Designing a minibinder for a YfiR family protein

The target is a YfiR family protein from Citrifermentans, possibly a single domain of it.

Target sequence: MKAAMVVNLSRYIEWPAEAFPRTGAPLQICSVGRGPFAAALEQYQGKTVLGHPLSLRRLATGDEPSECNVLVVSGIEKRYLAGVLELARRRGVLTVGDIPDFARFGGIIGLVENEGRVRFEINLKAAQQSRVKISSQLLKLAKLTREGDQ

The starting design is a helical minibinder of 92 residues: MLSEEEKEEFLEFVAGFVKTHSEDIAEEIKKNPNFLLEILIVFMNLYGVPYDEEKLEKYSDEVIEKFLKKVNGDEEITEEEVKEALKLFLKD

Predicted starting complex, target first:
């Protein structure tokens, strides 16, 4: 289910013009880490979202996410999380992760499982510092998940 | 087309979310009467769950009024109640 949510989530993102330099340019979903989340994403290879064919690529924790539109972070040790998120932040890349407290540590969108249920969390501050804009429809959920500051 | 297991995961996720955030949702409805419906639509789209727009128009006011009645009356929203409401909007 998390893989489908990542794919559908891109519909609620306003991508900068530079993200798609030509008609039909791929939407690049990169992943860091191992496990069922990354494996489930691979079944979406070549499917189309918003006119863009999906392209899936695996990265190591130290790799720059230079050509990624989305960086999915799953199945890494917590000691690597800060470094991965810093590399993504420098590039303004949309980050999505299922690691506990992902949004609290500076990830943009958390798909965290709690009591067998997937919870949706948004870090508005991290999103505002990125190169993408989150649609007003999706921001309504952020009001409910990251209350107290806006 | 979603499997029955995937549909049940969707229903459980959204029901838990609405129950957890029921008071905040009720507060937002004061500013935007359709707030509950709007977040349910976002979740249906995120999960890829097809919904029927005619059913949305037909049942949305009833669903919102029932939700507010329970929250304003200090009654606990149950997950089963939210699941049943969501099913009103779905195709099939």
């Amino acid at each position: 289910m998390k893989a489908a949510m990542v794919v559908n989530l891109s519909r609620y993102i306003e991508w900068p013009a530079e993200a798609f330099p030509r008609t039909g340019a791929p939407l690049q979903i990169c992943s860091v880490g191992r496990g069922p989340f990354a494996a489930a994403l691979e079944q979406y290879q070549g499917k189309t979202v918003l006119g863009h064919p999906l392209s899936l690529r695996r990265l190591a924790t130290g790799d720059e996410p230079s050509e990624c539109n989305v960086l999915v972070v799953s199945g890494i040790e917590k000691r690597y999380l800060a470094g991965v998120l810093e590399l993504a932040r420098r590039r303004g890349v949309l980050t999505v992760g299922d690691i506990p407290d992902f949004a609290r540590f500076g990830g943009i969108i958390g798909l965290v499982e709690n009591e067998g249920r997937v919870r949706f969390e948004i870090n508005l501050k991290a999103a505002q510092q990125s190169r993408v804009k989150i649609s007003s429809q999706l921001l309504k959920l952020a009001k409910l998940t990251r209350e107290g500051d806006q | 087309m979603l499997s029955e297991e995937e549909k049940e995961e969707f229903l459980e996720f959204v029901a838990g979310f609405v129950k957890t955030h029921s008071e905040d949702i009720a507060e937002e409805i004061k500013k935007n009467p359709n707030f509950l419906l709007e977040i349910l639509i976002v979740f249906m789209n995120l999960y890829g769950v097809p919904y029927d727009e005619e059913k949305l128009e037909k049942y949305s006011d009833e669903v919102i009024e029932k939700f507010l009645k329970k929250v304003n009356g200090d009654e606990e929203i149950t997950e089963e109640e939210v699941k049943e409401a969501l099913k009103l909007f779905l195709k099939d």

The site spans a helical stretch of the target from M5 to Y12, a strand from R117 to F120, and a helical region from Q137 to D149. All structures and outcomes here come from a model that predicts structure, and none has been tested experimentally. Each variant is made from, and compared with, the best design so far, called the parent sequence. Swaps always refer to the binder.

1. What happens with E38→R, I39→F and G48→Q? Prediction: Binding is greatly reduced. In the parent sequence, E38 in helix 2 forms a salt bridge with target K140, I39 rests against target L141, and loop residue G48 grazes target N8. The variant cannot be placed reliably. Arginine may repel the lysine and phenylalanine may crowd the leucine, but neither swap is tested alone.

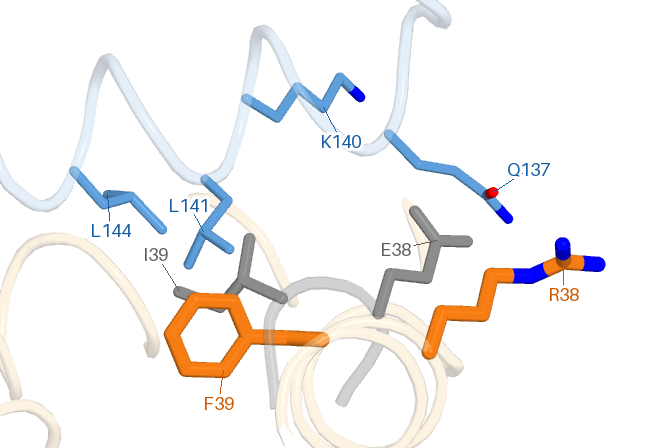
I39→F and E38→R near target K140 and L141, with old side chains in gray, new ones in orange and target residues in blue. Dashes in these pictures mark polar contacts in a single prediction; the discussion ignores those that don't recur across predictions.

2. How do V42→S, L46→V and Y47→R in helix 2 fare? Prediction: They are expected to reduce affinity sharply. V42 lies against target Y12, Q137 and L141, L46 against target L9, Y12 and F120, and Y47 against target M1 and M5. No dependable complex emerges, plausibly because smaller or charged side chains cover this largely hydrophobic surface poorly.

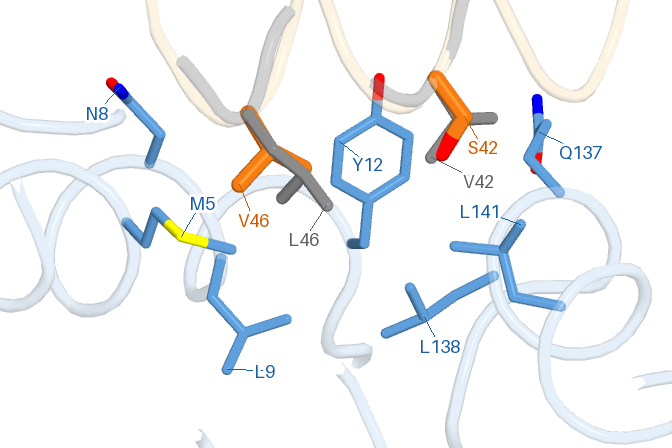
L46→V and V42→S, overlaid on the parent's pose, near target L9, Y12 and L141.

3. What is the effect of E6→K, F17→T and I39→T? Prediction: Binding is reduced. E6 touches target M1, while F17 in helix 1 and I39 in helix 2 meet at target L141, with F17 also reaching target L144. The new binding mode is uncertain. The short, polar threonines probably offer those leucines too little hydrophobic surface.

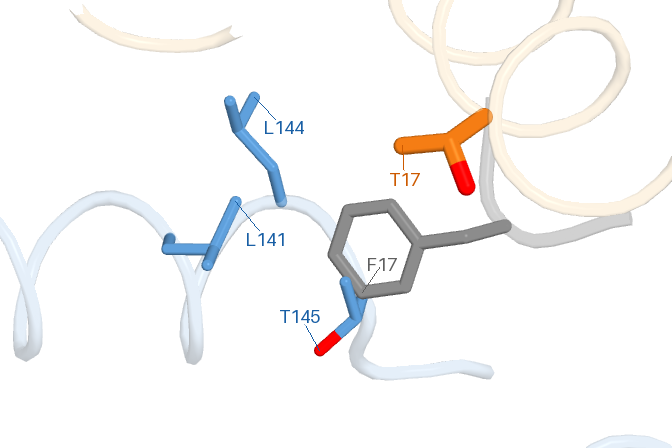
F17→T beside target L141, L144 and T145.

4. What does V42→T do by itself? Prediction: Binding is essentially unchanged, and the parent sequence stays. Threonine keeps valine's contact with target Y12 but loses those with target Q137 and L141, while F17 gains one with target F120. The two side chains share a branched shape, which may be why the hydroxyl is tolerated.

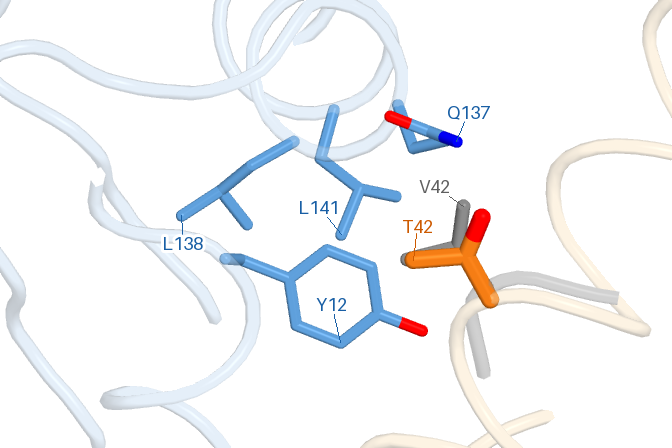
V42→T among target Y12, Q137 and L141.

5. What follows from E6→L, I25→V and L46→T? Prediction: Affinity is expected to fall steeply. Besides altering the contact with target M1, the swaps shorten I25, which leans on target L144, and L46, which sits among target L9, Y12 and F120. The model finds no convincing arrangement, perhaps because hydrophobic packing is thinned at both ends of the site.

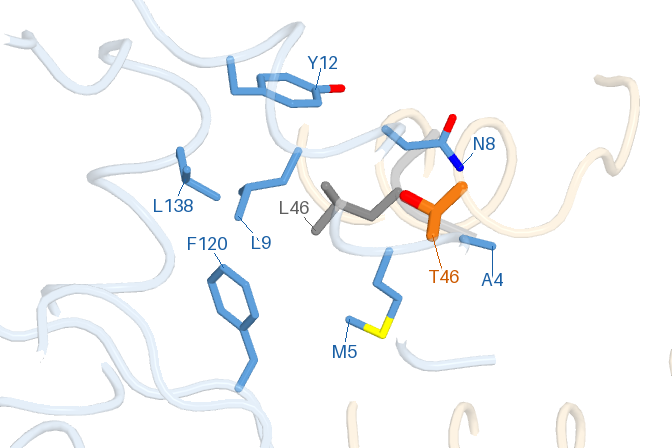
L46→T, overlaid on the parent's pose, near target L9, Y12 and F120.

6. How does the binder respond to F17→Y, D24→K and F35→Y? Prediction: Binding is improved, and this variant becomes the parent sequence. Both tyrosines keep the packing of the rings they replace and add hydrogen bonds to the target backbone, Y17 at L141 and Y35 at K140. D24 only brushed target L144, whereas the longer K24 lies against it and bonds to its backbone. Binder T20 and H21 also bond to the backbone of target V118, though N45 loses target Y12 and L46 loses target F120. Adding polar bonds while keeping the rings may explain the gain, but the credit belongs to the set.

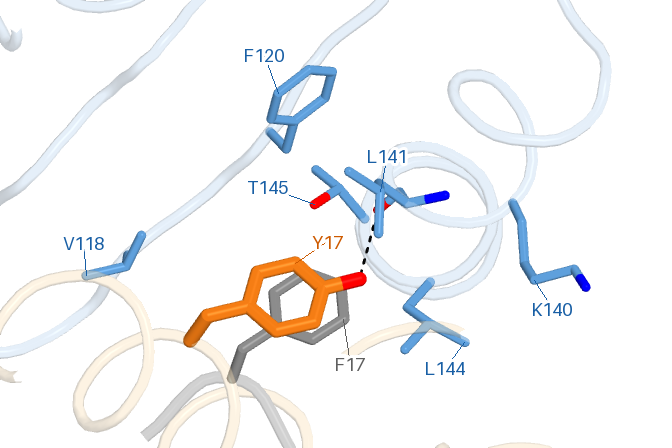
F17→Y near target V118, L141 and L144.

7. What about G16→D, K24→R and F43→Y? Prediction: Binding is strongly reduced. G16 skims target G116 and V118, K24 bonds to the backbone of target L144, and F43 lies against target M5 and L141. With no trustworthy complex, the cause is open. Aspartate may not fit where glycine did, or tyrosine's hydroxyl may be buried without a partner.

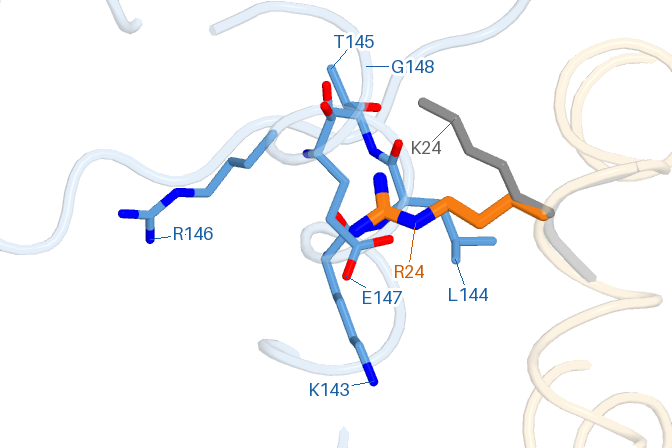
K24→R, overlaid on the parent's pose, near target K143, L144 and E147.

8. Where do F13→L, Y17→H and L46→E lead? Prediction: A large reduction in affinity is expected. F13 contacts target M5, E113 and V118, Y17 covers target L141 and L144, and L46 nestles among target M5, L9, Y12 and L138. The variant finds no clear placement. Burying glutamate among those hydrophobic residues is probably costly, and the smaller side chains at 13 and 17 may add to the loss.

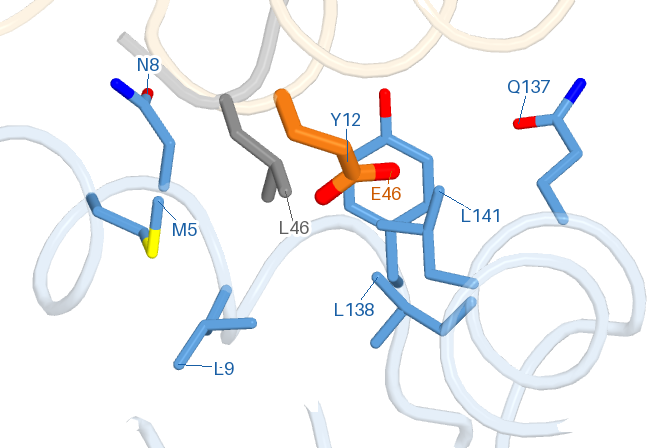
L46→E, overlaid on the parent's pose, near target M5, L9, Y12 and L138.

9. What comes of T20→K, H21→R and V42→T? Prediction: Binding is improved, so all three swaps are carried forward. The binder shifts on the target. T20 and H21 give up their bonds to the backbone of target V118, and K20 and R21 both form salt bridges with target D149. R21 also bonds to the backbone of target L144, Y17 gains hydrogen bonds to target T145, and T42 touches only target Y12. Since V42→T was neutral earlier, the positive charges in helix 1 are the likelier source of the gain.

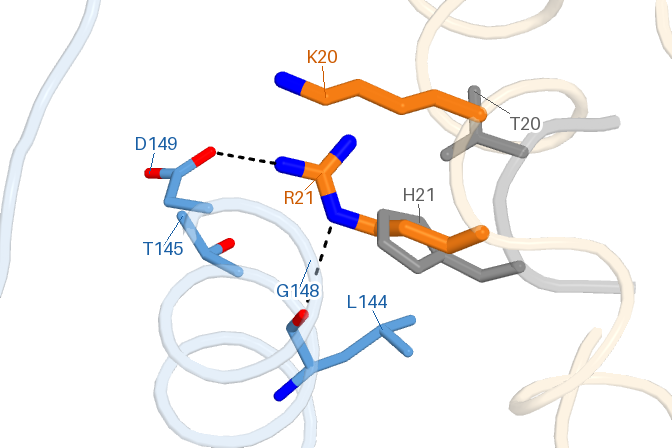
H21→R and T20→K near target L144, G148 and D149, with the old binder overlaid on the new pose.

10. How do F13→Y, N45→D and L46→F affect binding? Prediction: It is greatly reduced. In the parent sequence, F13 rests on target R117 and R119, N45 hydrogen-bonds to target Y12, and L46 fits among target L9, Y12 and F120. No reliable complex is found. A rigid ring may be too bulky at 46, and aspartate puts a charge beside it while removing asparagine's ability to donate a side-chain hydrogen bond.

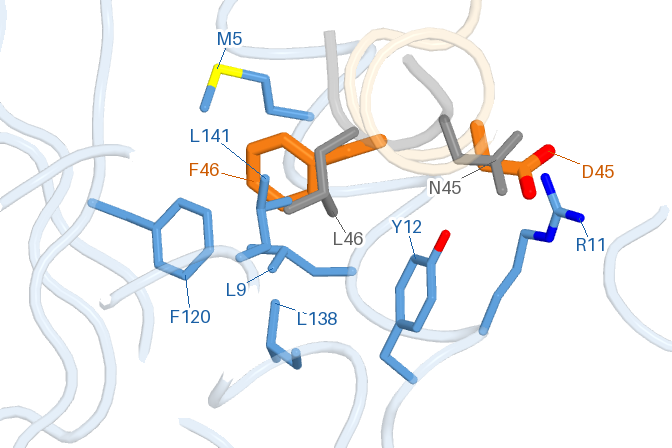
L46→F and N45→D near target L9, R11, Y12 and F120.

11. What results from Y17→E, E38→L and F43→W? Prediction: These swaps are expected to reduce affinity substantially. Y17 covers target L141, L144 and T145, E38 pairs with target K140, and F43 touches target L141. The variant's position is unresolved. Beyond removing the salt bridge, the swaps put a charge and a very large ring next to target L141, and either could disturb the packing.

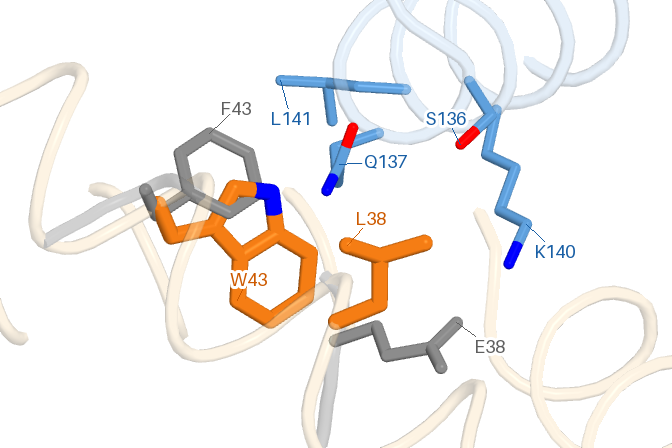
E38→L and F43→W, overlaid on the parent's pose, near target K140 and L141.

12. What happens with Y17→N, T42→L and L46→Y? Prediction: Binding is reduced by a wide margin. T42 and L46 both lie against target Y12, and enlarging them together may crowd it. Asparagine, meanwhile, can form hydrogen bonds but lacks the ring that Y17 lays over target L141 and L144. These remain guesses, as the model settles on no binding mode.

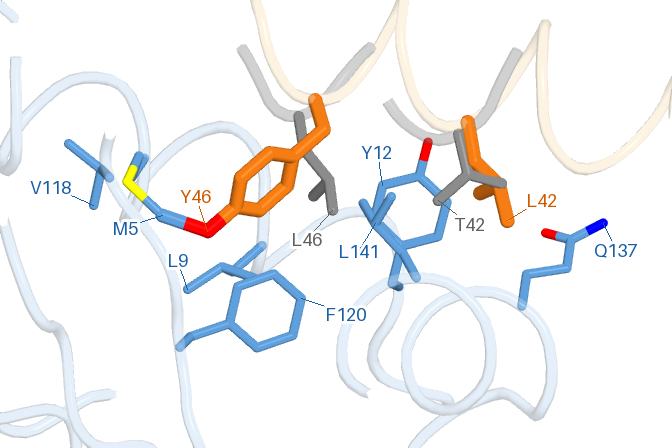
L46→Y and T42→L near target L9, Y12, F120 and L141.

13. What does F43→M in helix 2 do alone? Prediction: It is expected to enhance affinity, and M43 joins the parent sequence. Methionine touches target L141 just as phenylalanine did. The differences appear elsewhere: T42 now reaches target L141, and R21 adds a hydrogen bond to the backbone of target T145. A slimmer, flexible hydrophobic side chain may let both helices settle more snugly.

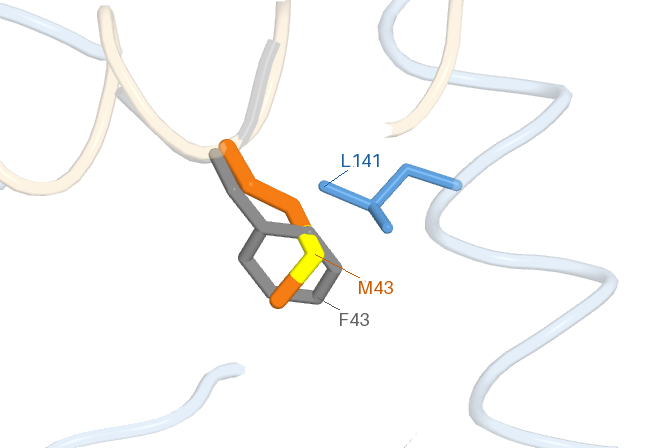
F43→M beside target L141.

14. And R21→S in helix 1, on its own? Prediction: Binding is reduced. Serine still touches target L144, but arginine's salt bridge with target D149 and its bonds to the backbone of target L144 and T145 are gone. Y17 moves off target L141 and L144 toward target G148 and D149. This single swap suggests that arginine's reach and charge anchor this end of the interface.

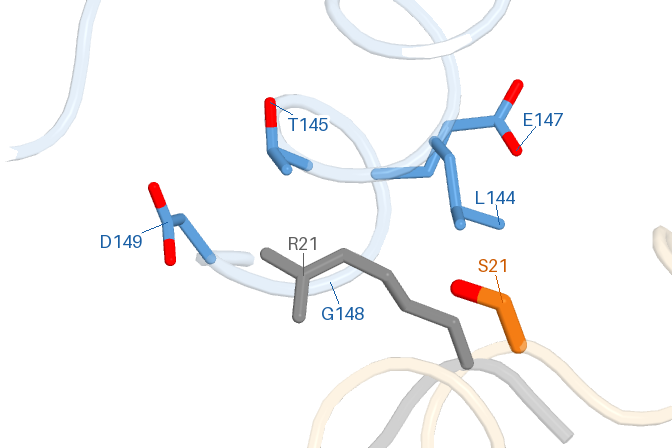
R21→S near target L144, T145 and D149.

15. How do F13→L, K24→Y and E38→K fare? Prediction: Binding is about unchanged, and the swaps are not kept. L13 only grazes target R117, on which F13 rested. Y24 trades lysine's salt bridge with target E147 for packing against target K143, and still touches target L144. K38 loses the bridge to target K140 and finds no lasting partner. Y17 slips off target L141 and L144, while R21 gains a bond to the backbone of target K143. The new contacts may offset the losses, and neither salt bridge appears indispensable.

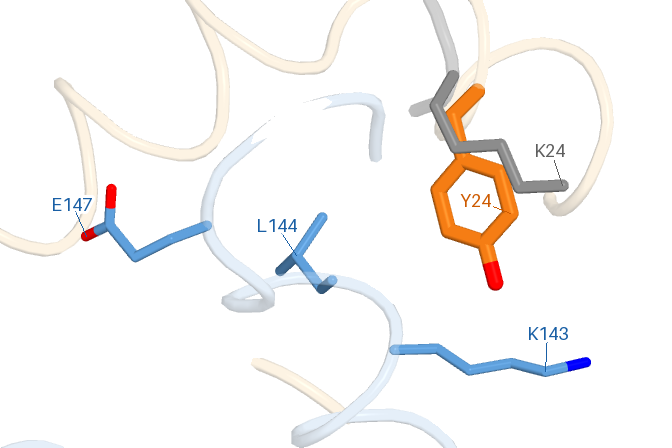
K24→Y near target K143, L144 and E147.

16. What if F13→L is combined with L46→Y and Y47→F? Prediction: Binding is heavily reduced. F13 touches target R117, L46 sits among target N8, L9, Y12 and F120, and Y47 hydrogen-bonds to the backbone of target V118. The variant has no dependable placement. Because F13→L was tolerated in variant 15, crowding at 46 or the missing hydroxyl at 47 is the likelier cause.

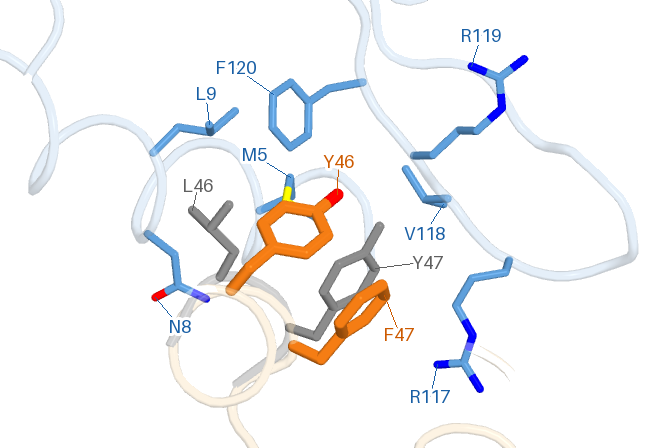
L46→Y and Y47→F, overlaid on the parent's pose, near target L9, V118 and F120.

17. What is the effect of E5→K, Y17→F and K24→P in helix 1? Prediction: Binding is improved, and the swaps are kept. Position 5 has no lasting target contact before or after. F17 retains the packing on target L141, L144 and T145 without tyrosine's hydrogen bonds. P24 still touches target L144 but loses the salt bridge to target E147, and K20 loses its bridge to target D149. The contacts do not explain the gain, though they suggest that the ring at 17 matters more than its hydroxyl.

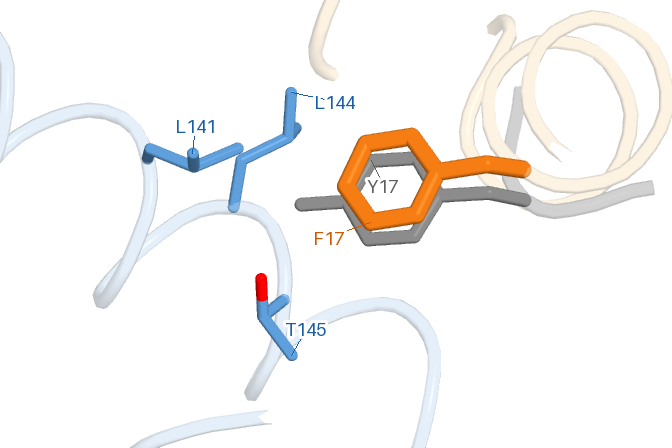
Y17→F beside target L141, L144 and T145.

Variant 17 is the best design overall, with a confidently modelled interface and predicted binding far better than at the start. Its net changes are E5→K, T20→K, H21→R, D24→P, F35→Y, V42→T and F43→M.

Final sequence: MLSEKEKEEFLEFVAGFVKKRSEPIAEEIKKNPNYLLEILITMMNLYGVPYDEEKLEKYSDEVIEKFLKKVNGDEEITEEEVKEALKLFLKD

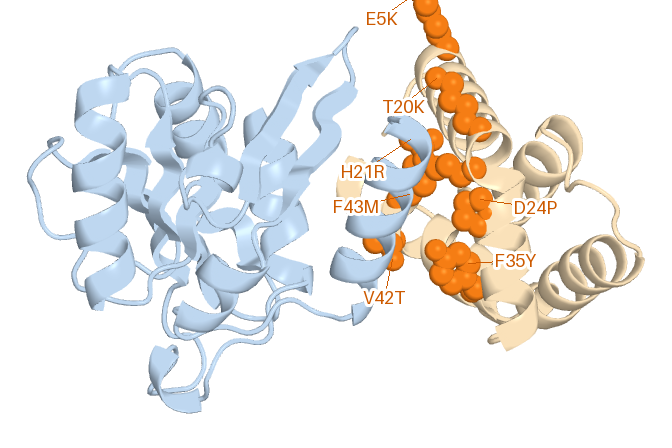
The whole final complex, with the target in pale blue, the binder in pale orange and side chains that differ from the start as orange spheres.

What does this target want from a binder? The predictions favor hydrophobic cover for target L141 and L144: phenylalanine or tyrosine at binder position 17, supported by I25, Y35 and I39, with flexible methionine preferred to phenylalanine at 43. They also favor arginine at 21, long enough to pair with target D149 and bond to the nearby backbone. At the other end, they favor leucine at 46 among target M5, L9, Y12 and F120, flanked by N45 and Y47 as hydrogen-bond partners for target Y12 and the backbone of target V118. Valine or threonine suits 42, while 13, 24 and 38 appear more forgiving.

The predictions argue against shortening R21 to serine, placing small or charged residues at 17, using larger rings at 43, or replacing L46 with smaller, charged or aromatic residues. Only the first of these warnings rests on a single swap. The others come from combined swaps and are less certain.